An arginine on a strand of 8-oxo-dGTP diphosphatase, the target here, offers a binder both a positive charge to pair with and a long side chain to lean against. A lysine sits next to it, and a nearby loop presents several aliphatic residues. The binder is a helical minibinder of 89 residues.

Target sequence: MPEPESSEHGLTLVGIGIIQRADQFLIRVRPEGTVYAGYWEFPGGKCEPGETPEQTTARECLEETGLEVAVRKPRRVIEHVYPHGRVKLFFFDCTPIDLVVEPAAEHGCRWVKAEELRLYRFPEANEVIIEQLVAETDDSSDRDEFD

Starting binder sequence: MDPISEARIAFFDYEFDTVGELGITDPKDLRALAKIRKAMVKLIWKYQKLAQESGGKLSKKQEAEFLAEAGAVGQELADLFKEIEEAQQ

Every structure is computed, and every outcome comes from comparing predicted interfaces, so nothing here is measured.

On the binder's first helix, Phe12 and Phe16 lie against target Arg72, Asp13 forms salt bridges with Arg72 and Lys73, and Arg8 pairs with target Glu54. The second helix runs past the target loop from Ile97 to Val100 and reaches target Gln55. Each variant is compared with the parent sequence, meaning the best design up to that point.

R8L+R37N comes out far behind in the prediction. In the parent sequence, binder Arg8 supplements its salt bridge with hydrogen bonds to the backbone of target Val71 and Arg72, while binder Arg37 bonds to the backbone of target Ile97. Leucine has no polar group and asparagine has less reach, so either replacement could explain why the variant cannot be placed reliably.

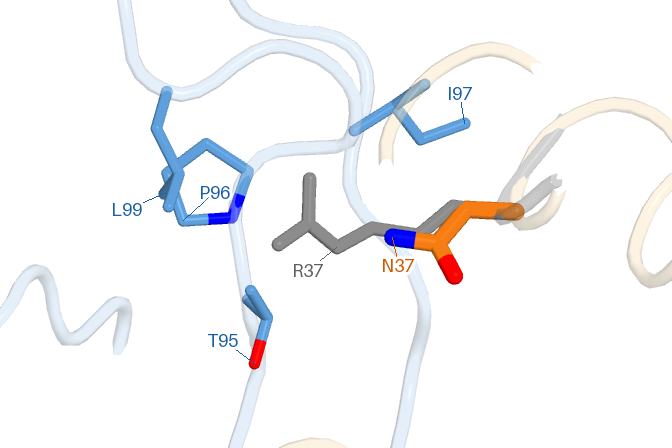
R37N is overlaid on the parent pose near target Thr95, Pro96, Ile97 and Leu99, with the old side chain gray, the new one orange and target residues blue. The close-ups each come from a single predicted structure, whose polar contacts are dashed; only those that persist from model to model count as bonds in the text.

D13E+F16L also falls far behind, leaving the binder's position uncertain. Both replacements look conservative, but glutamate lengthens the acid that pairs with target Arg72 and Lys73, and leucine removes the flat ring resting on target Gln20 and Arg72. Shape may matter here as much as chemical class.

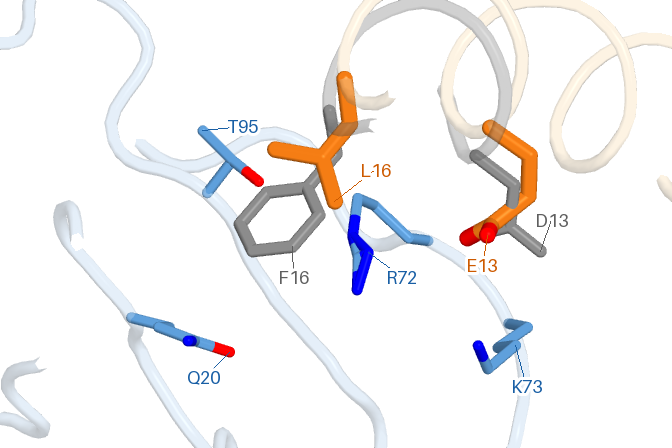
D13E+F16L is shown with target Gln20, Arg72, Lys73 and Thr95.

S5T+Q48E comes out ahead, and both replacements are carried forward. Binder position 5 makes no lasting contact as serine or threonine, and Glu48 on the second helix keeps the hydrogen bond that glutamine made to target Gln55. A charged acceptor may suit that amide better, but the contacts do not clearly explain the gain, especially as binder Arg8 loses its bond to the target's Val71 backbone.

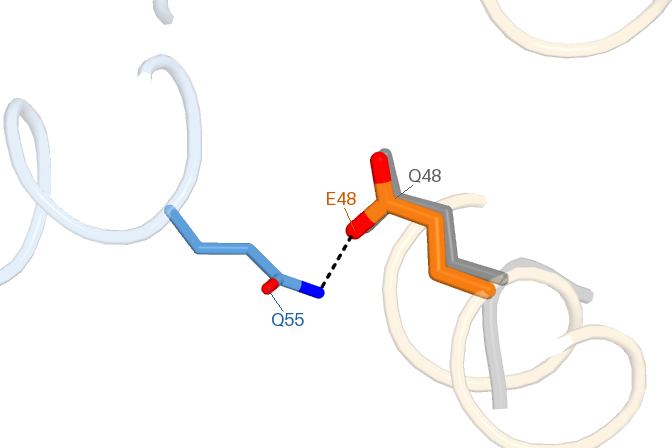
Q48E is shown beside target Gln55.

With F12Y+R37F, the prediction puts the design far behind and finds no dependable arrangement. Tyrosine adds a hydroxyl to the ring lying on target Ala70 and Arg72. Phenylalanine replaces an arginine that lies along target Thr95, Ile97 and Leu99, and its rigid ring, unable to bond to the backbone, may fit there poorly.

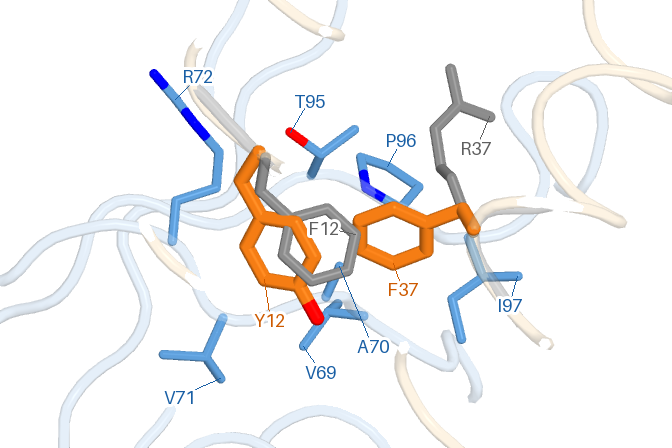
F12Y+R37F is overlaid on the parent pose near target Ala70, Arg72, Thr95 and Ile97.

M1Q+R37G moves ahead in the prediction and becomes the parent sequence. Binder residue 1 has no stable contact in either form. Gly37 only grazes target Ile97, giving up the arginine's hydrogen bond, but binder Phe12 and Lys38 now rest on Ile97 and Arg8 regains its bond to target Val71. In exchange, binder Ile9 leaves target Pro74, Val41 leaves target Ala70, and Lys38 loses its salt bridge to target Glu68. Removing a long side chain may let the helices settle around Ile97, although the two replacements are not tested apart.

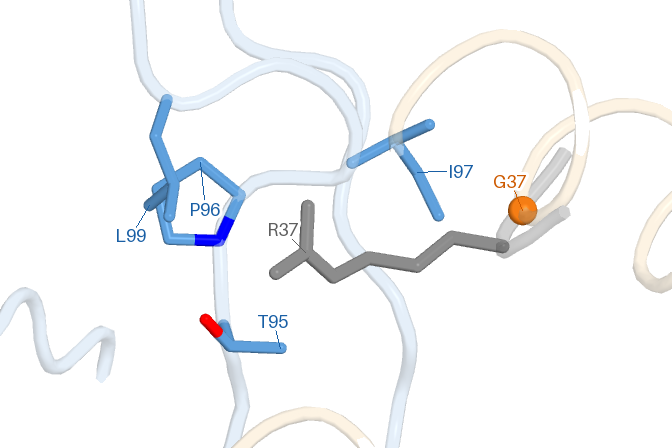
R37G is shown with target Thr95, Pro96, Ile97 and Leu99.

I9E+R31L lands far behind, with no trustworthy model of the complex. Binder Ile9 normally leans on target Lys73, while binder Arg31 just brushes target Val100. An acid beside a lysine might seem attractive, but nonpolar contact with the lysine's carbon chain may be worth more. A cost from Leu31 cannot be excluded.

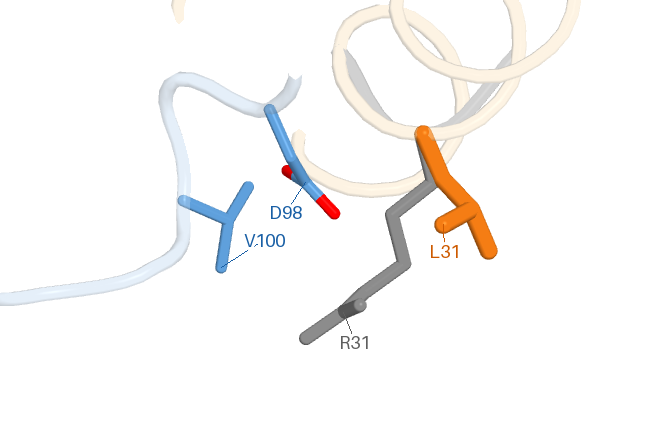
R31L is overlaid on the parent pose near target Asp98 and Val100.

F12Y+V41L comes out ahead, and both replacements join the parent sequence. Binder Tyr12 keeps the ring's contacts with target Ala70, Arg72 and Ile97, while Leu41 touches target Glu68 as well as the Ile97 that valine reached. The longer aliphatic side chain plausibly fills the interface better. Tyrosine's acceptance here also points to Phe37 as the likelier problem in F12Y+R37F, though the surrounding sequence has changed.

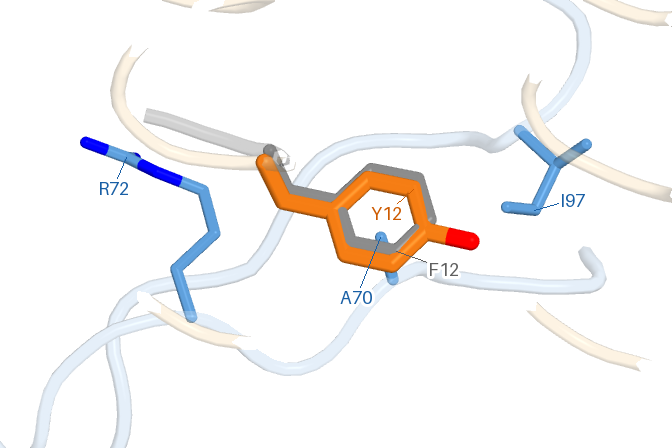
F12Y is shown against target Ala70, Arg72 and Ile97.

R8P+D13G trails far behind the new parent sequence and cannot be docked with confidence. Binder Arg8 by now only skims target Glu54 and Val71, but Asp13 still pairs with target Arg72 and Lys73. Glycine erases those salt bridges, and both proline and glycine tend to destabilize a helix, so the fold may suffer too.

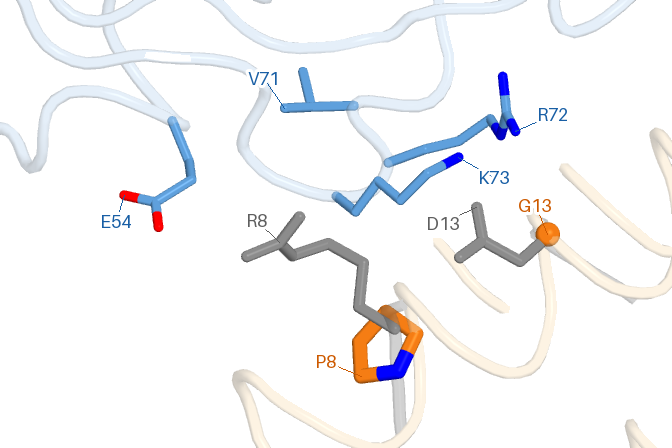
R8P+D13G is overlaid on the parent pose near target Glu54, Val71, Arg72 and Lys73.

The prediction places D13Y+F16E far behind, without a settled binding mode. The pair effectively swaps the positions of the binder's acid and aromatic ring around target Arg72. The same kinds of group remain available, which suggests that the site depends on where each one sits.

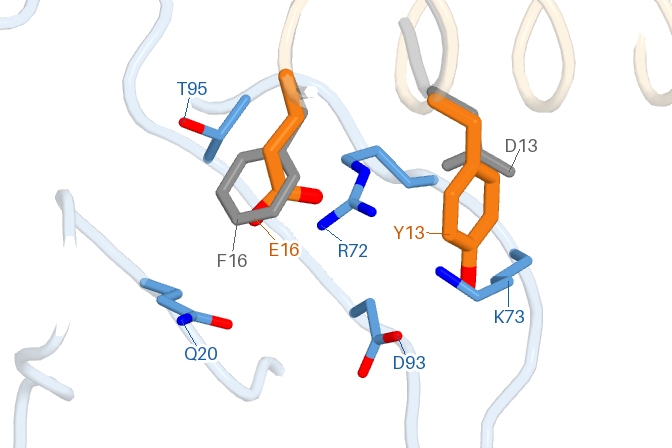
D13Y+F16E is overlaid on the parent pose near target Gln20, Arg72, Lys73, Asp93 and Thr95.

F16D+V19Y ends up far behind, and its placement is unreliable. A short acid cannot cover target Gln20 and Arg72 as binder Phe16 does, even with a charge that complements the arginine. Binder Val19 makes only glancing contact with target Leu99, and a much larger tyrosine might crowd that loop.

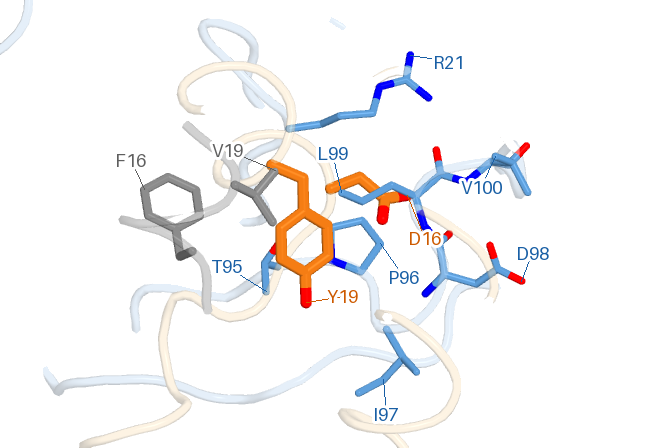
F16D+V19Y is overlaid on the parent pose near target Arg21 and the stretch from Thr95 to Val100.

R8I+F16G likewise comes out far behind, with no clear docking. Isoleucine removes a positive charge near target Glu54, and glycine strips away the side chain covering target Gln20 and Arg72. Since binder Arg8 is only lightly engaged, the missing ring seems the larger loss.

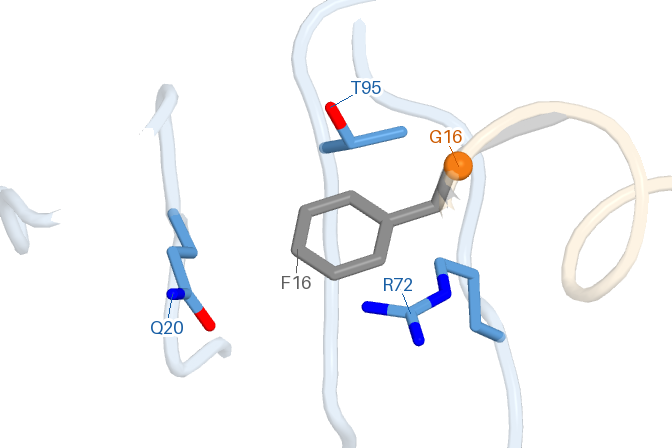
F16G is overlaid on the parent pose near target Gln20, Arg72 and Thr95.

For Y12F+F16R, the result is a design far behind in the prediction, with an ill-defined complex. Phenylalanine served at binder position 12 in earlier parent sequences, so suspicion falls on Arg16. It would put a positive charge beside target Arg72, where the parent sequence has a neutral ring.

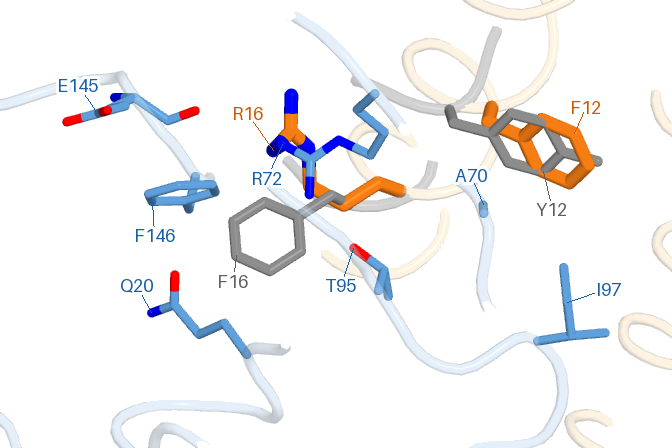
Y12F+F16R is shown with target Gln20, Ala70, Arg72, Thr95, Ile97, Glu145 and Phe146.

L41M+E48P drops far behind, although the binder still takes up a defined position. Met41 touches target Glu68 and Ile97 just as leucine does. Pro48 loses the hydrogen bond to target Gln55, and binder Trp45 comes to rest on that glutamine instead. The lost bond and a proline in the second helix are the likelier causes, though methionine may contribute.

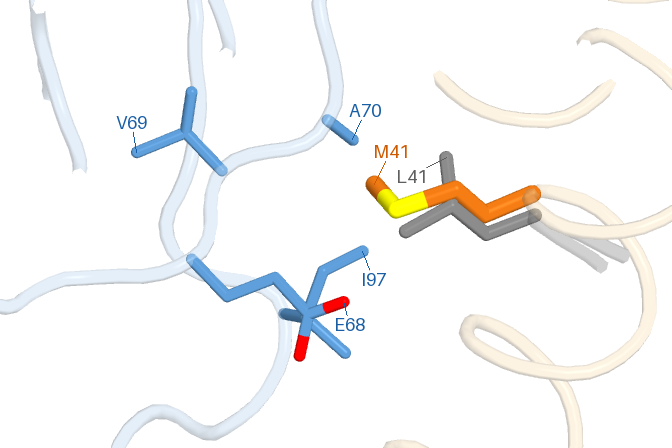
L41M is shown with target Glu68, Val69, Ala70 and Ile97.

Y12L+A34D comes out far behind and yields no credible complex. Leucine lacks the broad face with which binder Tyr12 spans target Ala70, Arg72 and Ile97. Binder Ala34 sits against target Asp98, so an aspartate there would probably bring like charges together.

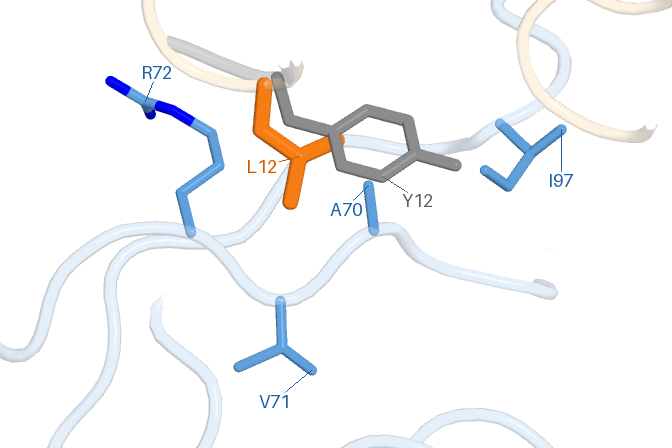
Y12L is overlaid on the parent pose near target Ala70, Val71, Arg72 and Ile97.

Y12Q+F16L leaves the design far behind, its position on the target unresolved. Both binder rings that meet target Arg72 disappear at once. Aromatic faces are good partners for arginine, and a flexible amide and a branched aliphatic group probably cannot stand in for them.

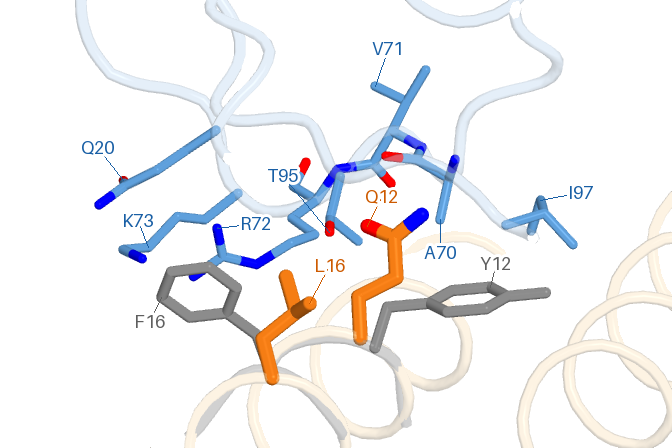
Y12Q+F16L is overlaid on the parent pose near target Gln20, Ala70, Arg72 and Ile97.

R8W+I9Q finishes far behind in the prediction, with no secure placement. Tryptophan adds bulk where binder Arg8 lightly meets target Glu54 and Val71, and glutamine makes the contact with target Lys73 polar. As with I9E+R31L, losing the isoleucine may matter, but neither variant isolates it.

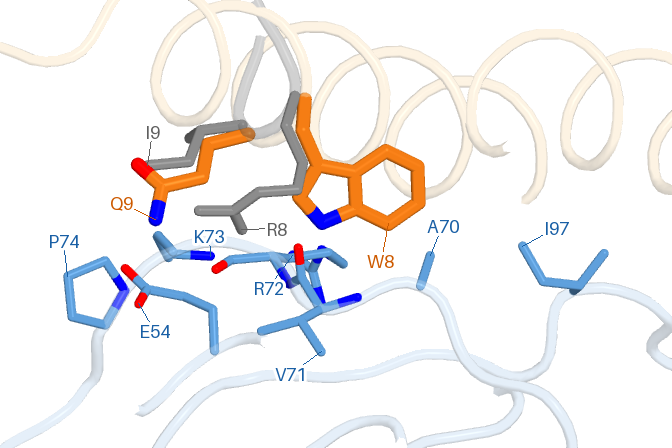
R8W+I9Q is overlaid on the parent pose near target Glu54, Val71, Arg72, Lys73 and Pro74.

D13T+F16L falls far behind, and the modelled complex is doubtful. Threonine cannot form the salt bridges to target Arg72 and Lys73, and leucine again displaces the ring beside target Gln20. All three variants containing F16L fare badly, yet each also alters another partner of Arg72, so leucine's own cost is unknown.

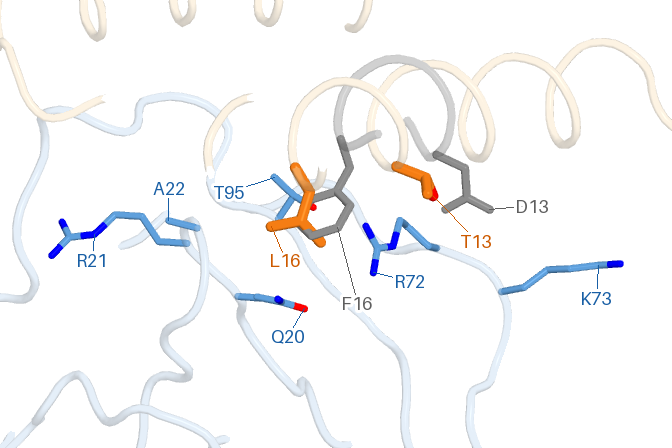
D13T+F16L is shown with target Gln20, Arg21, Ala22, Arg72, Lys73 and Thr95.

The prediction sets P27M+A34V far behind and cannot fix the binder in place. Binder Pro27 hardly reaches target Val100, though it may help shape the start of the second helix. Binder Ala34 fits against target Asp98, where a branched valine may lack room, a reading that also suits the earlier aspartate.

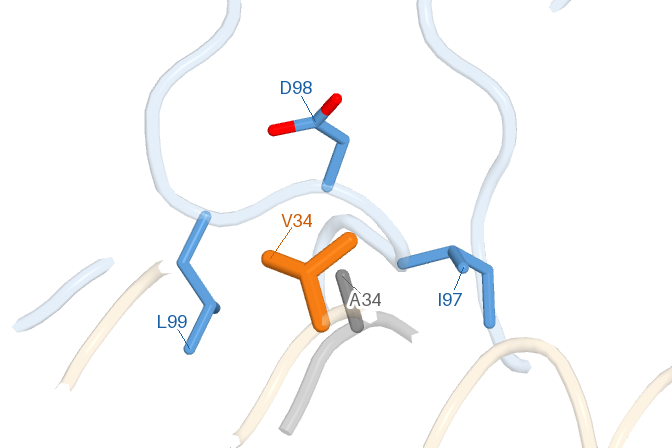
A34V is shown beside target Ile97, Asp98 and Leu99.

R8D+L41K comes out far behind, with no convincing fit to the target. Binder Asp8 would bring a negative charge near target Glu54. Binder Lys41 could in principle pair with target Glu68, but it also puts a charge where leucine covers the nonpolar target Ile97. Either change could be responsible.

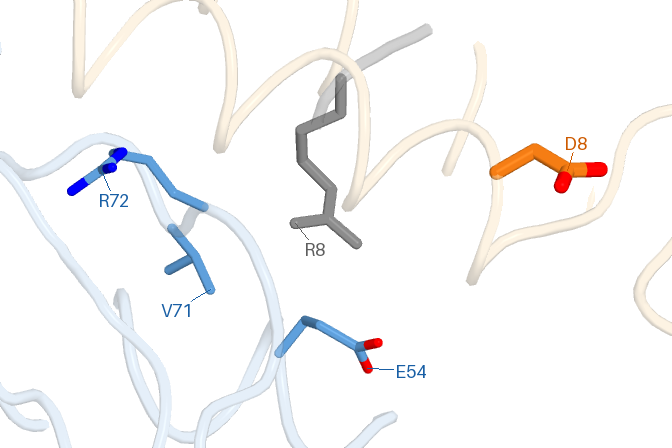
R8D is overlaid on the parent pose near target Glu54, Val71 and Arg72.

The best design overall is the one reached with F12Y+V41L. It carries M1Q+S5T+F12Y+R37G+V41L+Q48E, has a confidently modelled interface, and comes out far ahead of the starting design in the prediction.

Final binder sequence: QDPITEARIAFYDYEFDTVGELGITDPKDLRALAKIGKAMLKLIWKYEKLAQESGGKLSKKQEAEFLAEAGAVGQELADLFKEIEEAQQ

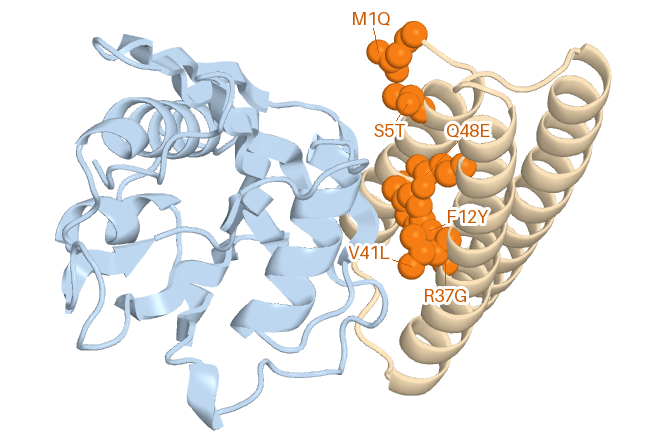
The whole final complex is shown with the target pale blue, the binder pale orange and the side chains that differ from the start as orange spheres.

The predictions favor a binder whose first helix surrounds target Arg72, with tyrosine or phenylalanine at position 12, phenylalanine at 16, and an aspartate at 13 that also pairs with target Lys73. A nonpolar Ile9 rests on that same lysine. On the second helix, they favor Leu30 against target Leu99 and Val100, a small alanine at 34 against target Asp98, and glycine at 37, with Lys38 and Leu41 covering target Ile97. Binder Glu48 supplies the hydrogen bond to target Gln55.

Because replacements come in pairs, the preference at any one position is an inference. With that limit, the predictions disfavor losing either aromatic ring or Asp13, making position 9 polar, enlarging position 34, placing a charge at 41, or introducing proline within either helix. They also favor keeping Arg8 despite its light final contacts, since every variant that replaces it comes out far behind.